Q: The target is a bacterial MoaD/ThiS family protein: MATVRLTKHLFTFFPQLQGQDIVVPAQTAADVVRELEALAPGIALYLCDERGVLRTHVNIFIGDERILDRRHLSDPVAEDAQVFVLQSLSGG

The starting nanobody binder is: QVQLQESGGGLVQPGGSLRLSCAASGFTFDDDDMYWVRQAPEKGLEWVSTIVDGSGPTYYKDSVKGRFTVSRDNAKNTLYLQMNSLKPEDAAQYYCAKETYSPDYDYYDLSEFLYRGQGTQVTVSS

Backbone model:
């Protein structure tokens, strides 16, 4: 099971995720996105485009390591991993 | 209302160190994730580091990981960035930032959702 944290502005768009621990079964980063979508319909398109490619200003960290495969999200997620989904500033 | 004021920038030689500070007011500092971002001349803002609210997990851009350390002192409402082993490519205006909300934004277009201070300049010269 992976514990998932989100940047807090995401709760503005997906308030059903606020106030609870997000613990999901996952073996890859793609599994994390799929499980988040099951909990909060619409979040997968917020994080990824229609092809499932991670949007350029979105980062996923497994532990303290940023994932490498933004196209297929194949990065492995270990048992009891801590996952952080970060939306970084895209311009300014 | 919300105020963020960065300080501690300056001129340093390559390999040197600086410690940036950010004084925060006008919001409940403990509850917010805090960010360091930077901007070099004629470039867009670049994310550097995040420290999560009171629990304090930290995350870094790959190019600064191992050299920079973000920390917070919730009693003083202050965010810090310790920068070691500075390189010329680290030269930029550094800003601390927090998340904000704009109800007018399309959730597929999330530009400009960070509130930032005025910044502090870091210059790295040989």

A: All structures and mutation effects here are inferred from computational predictions, not measured.

Q: Could mutating the binder's aspartate 53 to threonine and leucine 114 to arginine cost it some grip?

A: No, the predicted grip stays about as before. In CDR2, Thr53 gives up the salt bridges to target Arg5 and Lys8, while Arg114 in CDR3 finds no lasting partner. The binder shifts and makes contacts elsewhere, which may compensate. The starting design remains the reference.

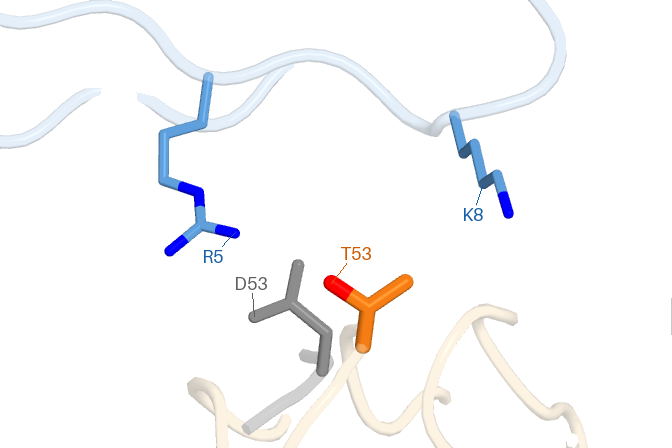
Aspartate 53 to threonine beside target Arg5 and Lys8, with the old side chain gray, the new one orange and target residues blue. Only one of the repeated predictions is pictured each time, with dashes for its possible hydrogen bonds; the text goes by what most predictions agree on, which may be fewer bonds.

Q: Glutamate 99 to tryptophan: good idea or bad idea for binding?

A: Neither, really. Predicted binding holds steady. Glu99 in CDR3 hydrogen-bonds to target His9 and the backbone of Lys8 and His9. In a shifted pose, tryptophan instead lies against target His9 and Gln87 and bonds to the Gln87 backbone. It looks like an even trade, and Glu99 stays.

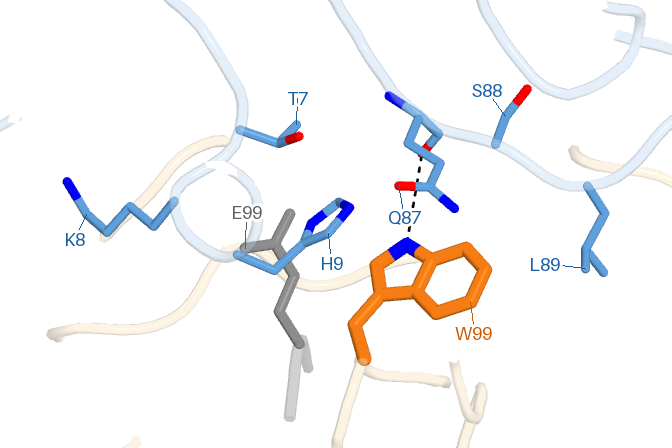
Glutamate 99 to tryptophan, with target Lys8, His9 and Gln87.

Q: Quick check on aspartate 53 to glutamine with tyrosine 59 to arginine: gain, loss, or wash?

A: A predicted loss. In the reference, these CDR2 residues supply salt bridges to target Arg5 and Lys8 and aromatic packing against Phe61 and Phe84. The mutant cannot be placed reliably on the target, so its contacts are unknown and neither mutation can take the blame alone.

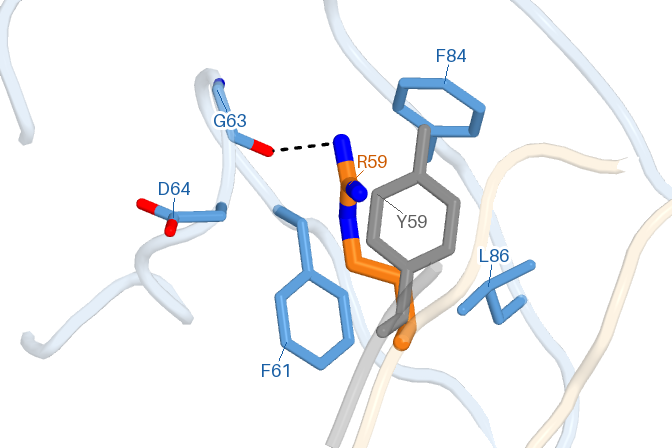
Tyrosine 59 to arginine, with target Phe61, Phe84 and Leu86.

Q: Would aspartate 31 to glutamate tighten or loosen the grip?

A: Neither, going by the prediction. This CDR1 residue goes from grazing target Lys8 to hydrogen-bonding it through the binder's backbone, but binder Asp53 loses its salt bridge to target Arg5. The changes may cancel, and the reference stands.

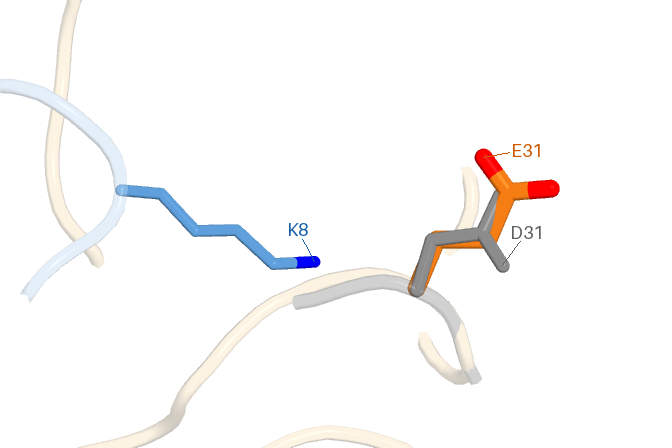
Aspartate 31 to glutamate, with target Lys8.

Q: Does serine 102 to asparagine, together with tyrosine 107 to proline, sacrifice binding strength?

A: No, predicted strength improves, and this CDR3 mutant becomes the reference. Position 102 has no stable target contact either way. Tyr107 rests against target Phe13 and Tyr46; proline keeps the Phe13 contact and hydrogen-bonds to Tyr46 through its own backbone. That bond may help, but the two mutations' effects cannot be separated here.

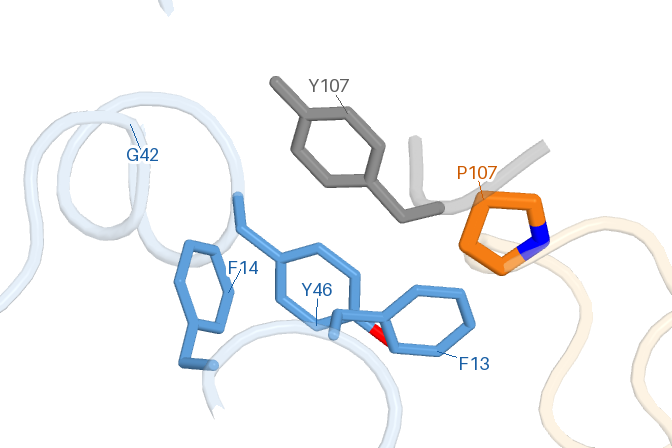
Tyrosine 107 to proline, with target Phe13 and Tyr46.

Q: Could tyrosine 59 to arginine, on its own, cost some grip?

A: Yes, the modelled grip loosens. Arginine still meets target Phe61 and Phe84, and adds Leu86 and a hydrogen bond to the Gly63 backbone. However, binder Trp47 loses target Leu86, and binder Asp53 loses its salt bridge to Lys8. This hydrophobic patch probably suits an aromatic ring better than a charge, and Tyr59 stays.

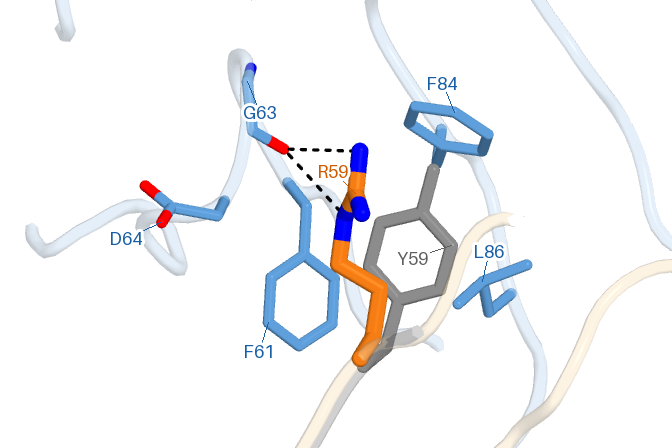
Tyrosine 59 to arginine, with target Phe61, Gly63, Phe84 and Leu86.

Q: Is tyrosine 35 to valine a good idea or a bad one?

A: A bad idea; predicted binding drops. In the reference, Tyr35 of CDR1 only brushes target Thr7 and Leu86, and valine has no lasting contact. Binder Val37 also loses target Leu89, and binder Tyr101 moves from target Thr12 to Lys8 and His9. The large ring may hold its neighbors in position.

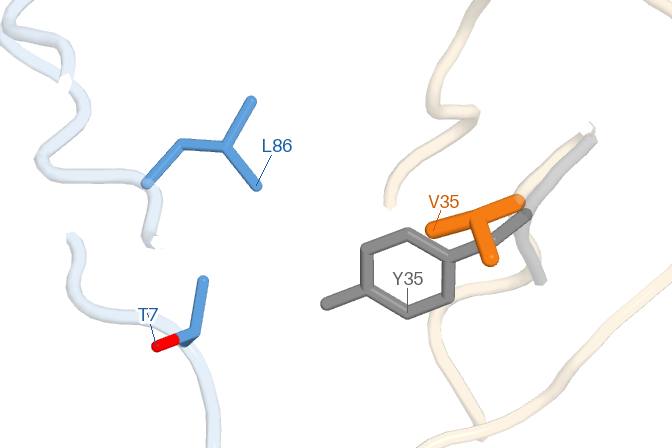
Tyrosine 35 to valine, with target Thr7 and Leu86.

Q: Serine 111 to tyrosine: gain, loss, or wash?

A: A wash, as computed. The larger CDR3 side chain settles against target Leu89, which serine hardly reaches, but neighboring binder Leu110 loses target Ser88. One contact seems to replace another, and the reference keeps Ser111.

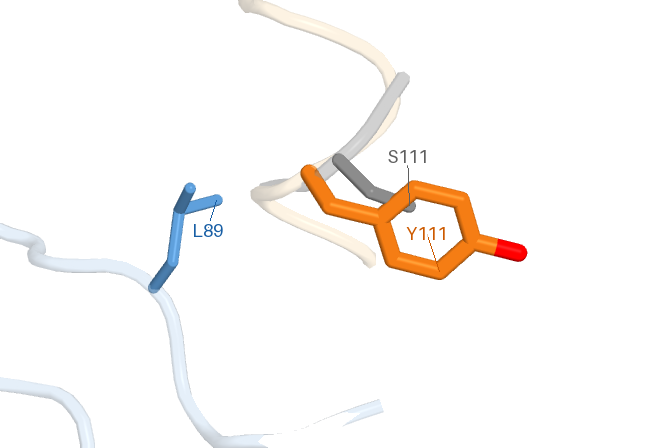
Serine 111 to tyrosine, with target Leu89.

Q: Would tyrosine 35 to glutamate plus serine 111 to tryptophan tighten or loosen the grip?

A: Loosen it, the prediction says. Trp111 reaches target Leu89, while Glu35 only skims Gln87 and Ser88. Binder Val37 again loses target Leu89, and binder Glu99 loses its bond to the Lys8 backbone. The valine mutant makes position 35 the likelier cause, though this pair cannot prove it.

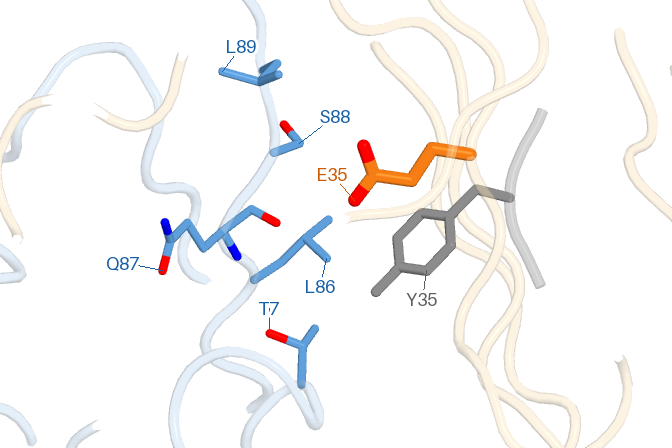
Tyrosine 35 to glutamate, with target Thr7, Leu86, Gln87 and Ser88.

Q: Does tyrosine 101 to serine sacrifice binding strength?

A: Yes, predicted strength falls. Tyr101 in CDR3 leans on target Thr12, and serine appears too short to do so. Binder Glu99 also loses a hydrogen bond to target His9. Binder Tyr105 picks up contacts with that histidine, apparently without making up the difference.

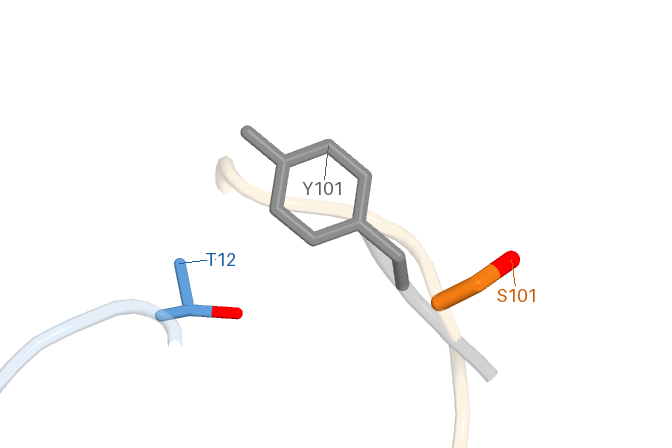
Tyrosine 101 to serine, with target Thr12.

Q: Could tyrosine 35 to serine cost the binder some grip?

A: Yes, the predicted grip weakens. The light contacts with target Thr7 and Leu86 vanish, binder Asp53 loses its salt bridge to target Lys8, and binder Tyr101 leaves target Thr12. Small polar and small hydrophobic replacements both fare worse, suggesting that tyrosine's bulk supports the surrounding interface.

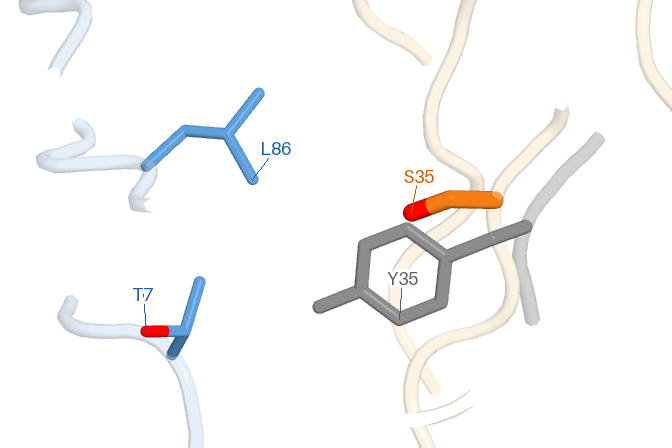
Tyrosine 35 to serine, with target Thr7 and Leu86.

Q: Glutamate 99 to tyrosine: good or bad for binding?

A: Neither; computed binding is about level, so Glu99 stays. Tyrosine exchanges hydrogen bonds to the target backbone at Lys8 and His9 for ones at Ser88 and Leu89, and sits against His9, Gln87 and Ser88. As with tryptophan, bonding to another stretch of backbone seems to serve about as well.

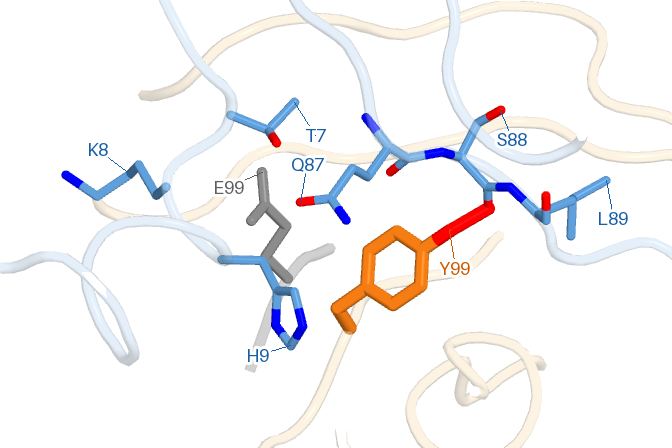
Glutamate 99 to tyrosine, with target Lys8, His9, Ser88 and Leu89.

Q: Aspartate 31 to tryptophan with valine 52 to tryptophan: gain, loss, or wash?

A: A loss in predicted binding. Trp52 in CDR2 keeps valine's contact with target Arg5 and adds Phe84, but Trp31 loses the backbone hydrogen bond that Asp31 makes to target Lys8 in the current reference. That loss, or the bulk of either ring, could be responsible. Neither mutation is kept.

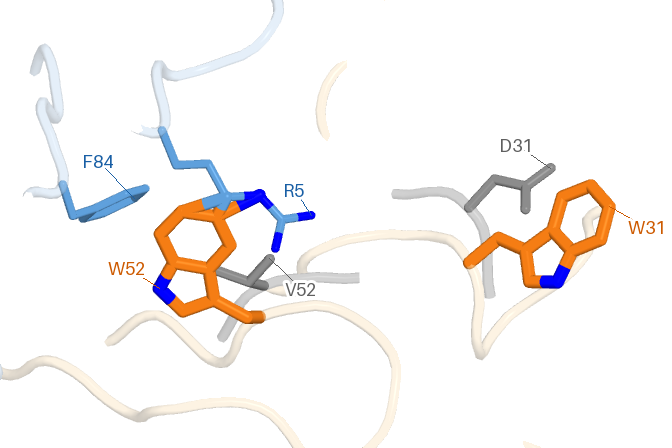
Valine 52 to tryptophan and aspartate 31 to tryptophan, with target Arg5 and Phe84.

Q: Would aspartate 33 to glutamate tighten or loosen the grip?

A: It is predicted to loosen it. Asp33 in CDR1 only grazes target Lys8, whereas the longer glutamate lies against it and bonds to its backbone. These added contacts do not explain the decline, and Asp33 stays.

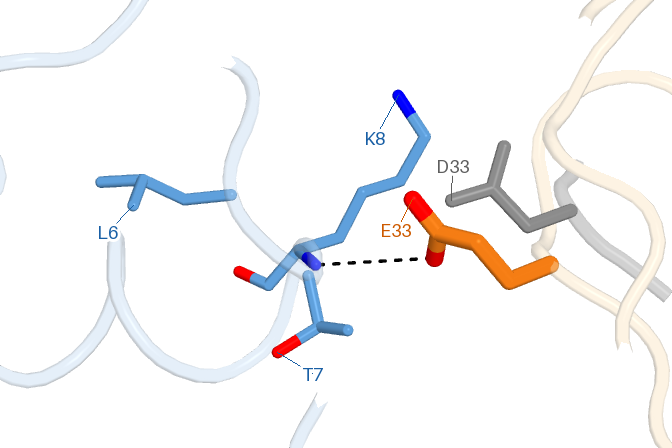
Aspartate 33 to glutamate, with target Leu6, Thr7 and Lys8.

Q: Does proline 107 to alanine sacrifice strength?

A: No, predicted strength is preserved. Alanine loses target Phe13 but keeps the backbone hydrogen bond to Tyr46, while binder Tyr108 gains target His57. The proline ring therefore seems dispensable, although the reference retains it.

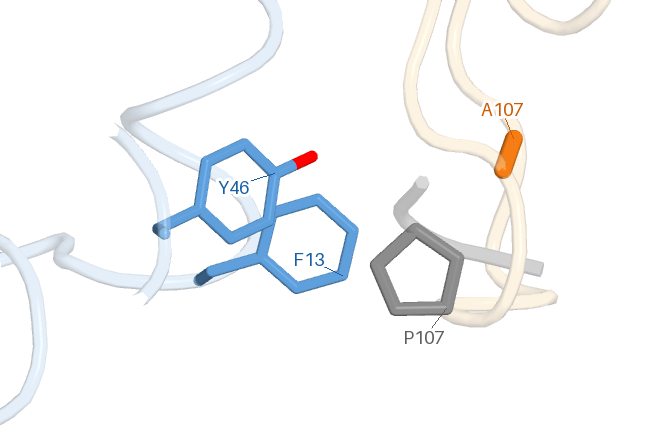
Proline 107 to alanine, with target Phe13 and Tyr46.

Q: Could tyrosine 105 to glycine cost some grip?

A: No, the modelled grip tightens, and this mutant becomes the reference. Glycine gives up most of the contact with target Phe13. Target His9 trades a hydrogen bond with binder Glu99 for one with the Pro107 backbone, and binder Thr50 meets target Phe84. Glycine's flexibility and small size may let CDR3 settle more favorably.

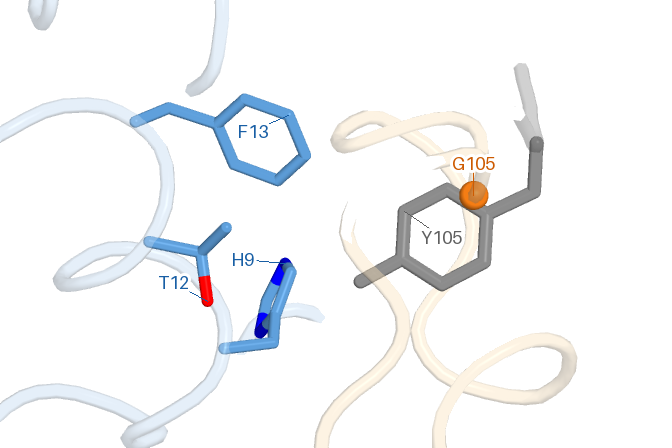
Tyrosine 105 to glycine, with target His9, Thr12 and Phe13.

Q: Valine 52 to leucine: good idea or bad idea?

A: A good idea; predicted affinity rises, and the mutation is kept. Leucine holds on to target Arg5 and extends to Phe84, while binder Asp53 regains its salt bridge to Arg5. A longer hydrophobic side chain plausibly fills this space better. Tryptophan also reaches Phe84, but its mutant includes a change at position 31, which prevents a clean comparison.

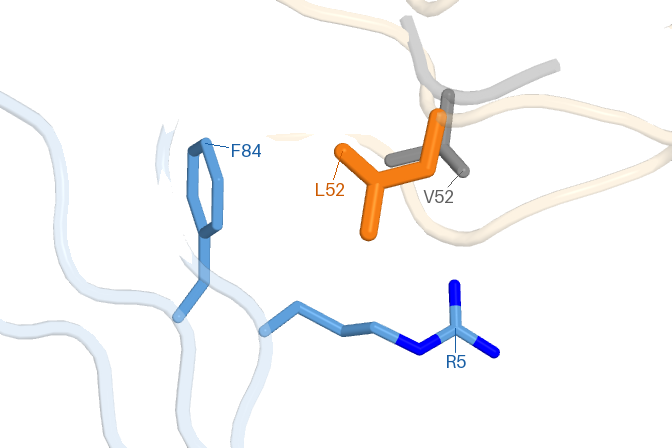
Valine 52 to leucine, with target Arg5 and Phe84.

Q: Which design is best overall?

A: The one combining valine 52 to leucine, serine 102 to asparagine, tyrosine 105 to glycine and tyrosine 107 to proline. Its predicted binding is far better than the starting design's, though confidence in the modelled interface is moderate.

Its sequence is: QVQLQESGGGLVQPGGSLRLSCAASGFTFDDDDMYWVRQAPEKGLEWVSTILDGSGPTYYKDSVKGRFTVSRDNAKNTLYLQMNSLKPEDAAQYYCAKETYNPDGDPYDLSEFLYRGQGTQVTVSS

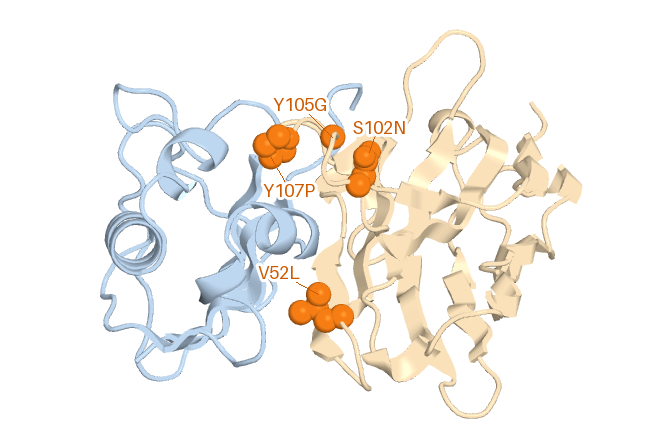
The whole final complex, with the target pale blue, the binder pale orange and side chains that differ from the start as orange spheres.

Q: What does this target want from a binder?

A: The predictions favor hydrophobic cover for target Phe61, Phe84, Leu86 and Leu89, supplied by the binder's framework Val37, Leu45 and Trp47, an aromatic Tyr59 and a leucine at 52. Complementary charges accompany it: binder Asp53 pairs with target Arg5 and Lys8, Asp33 with Lys8, Asp62 with Arg66, and Lys65 with Asp64 and Glu65.

In CDR3, they favor glycine at 105 and accept proline or alanine at 107, while Tyr108, Leu110 and Phe113 cover the target around His9, Phe13 and Tyr46. Binder position 99 tolerates glutamate, tyrosine or tryptophan, each bonding to target backbone.

They argue against shrinking binder Tyr35 or Tyr101, putting arginine at 59, lengthening Asp33 to glutamate, or placing tryptophans at both 31 and 52. Extra contacts alone do not ensure better predicted binding, and a residue that hardly meets the target can still be worth keeping.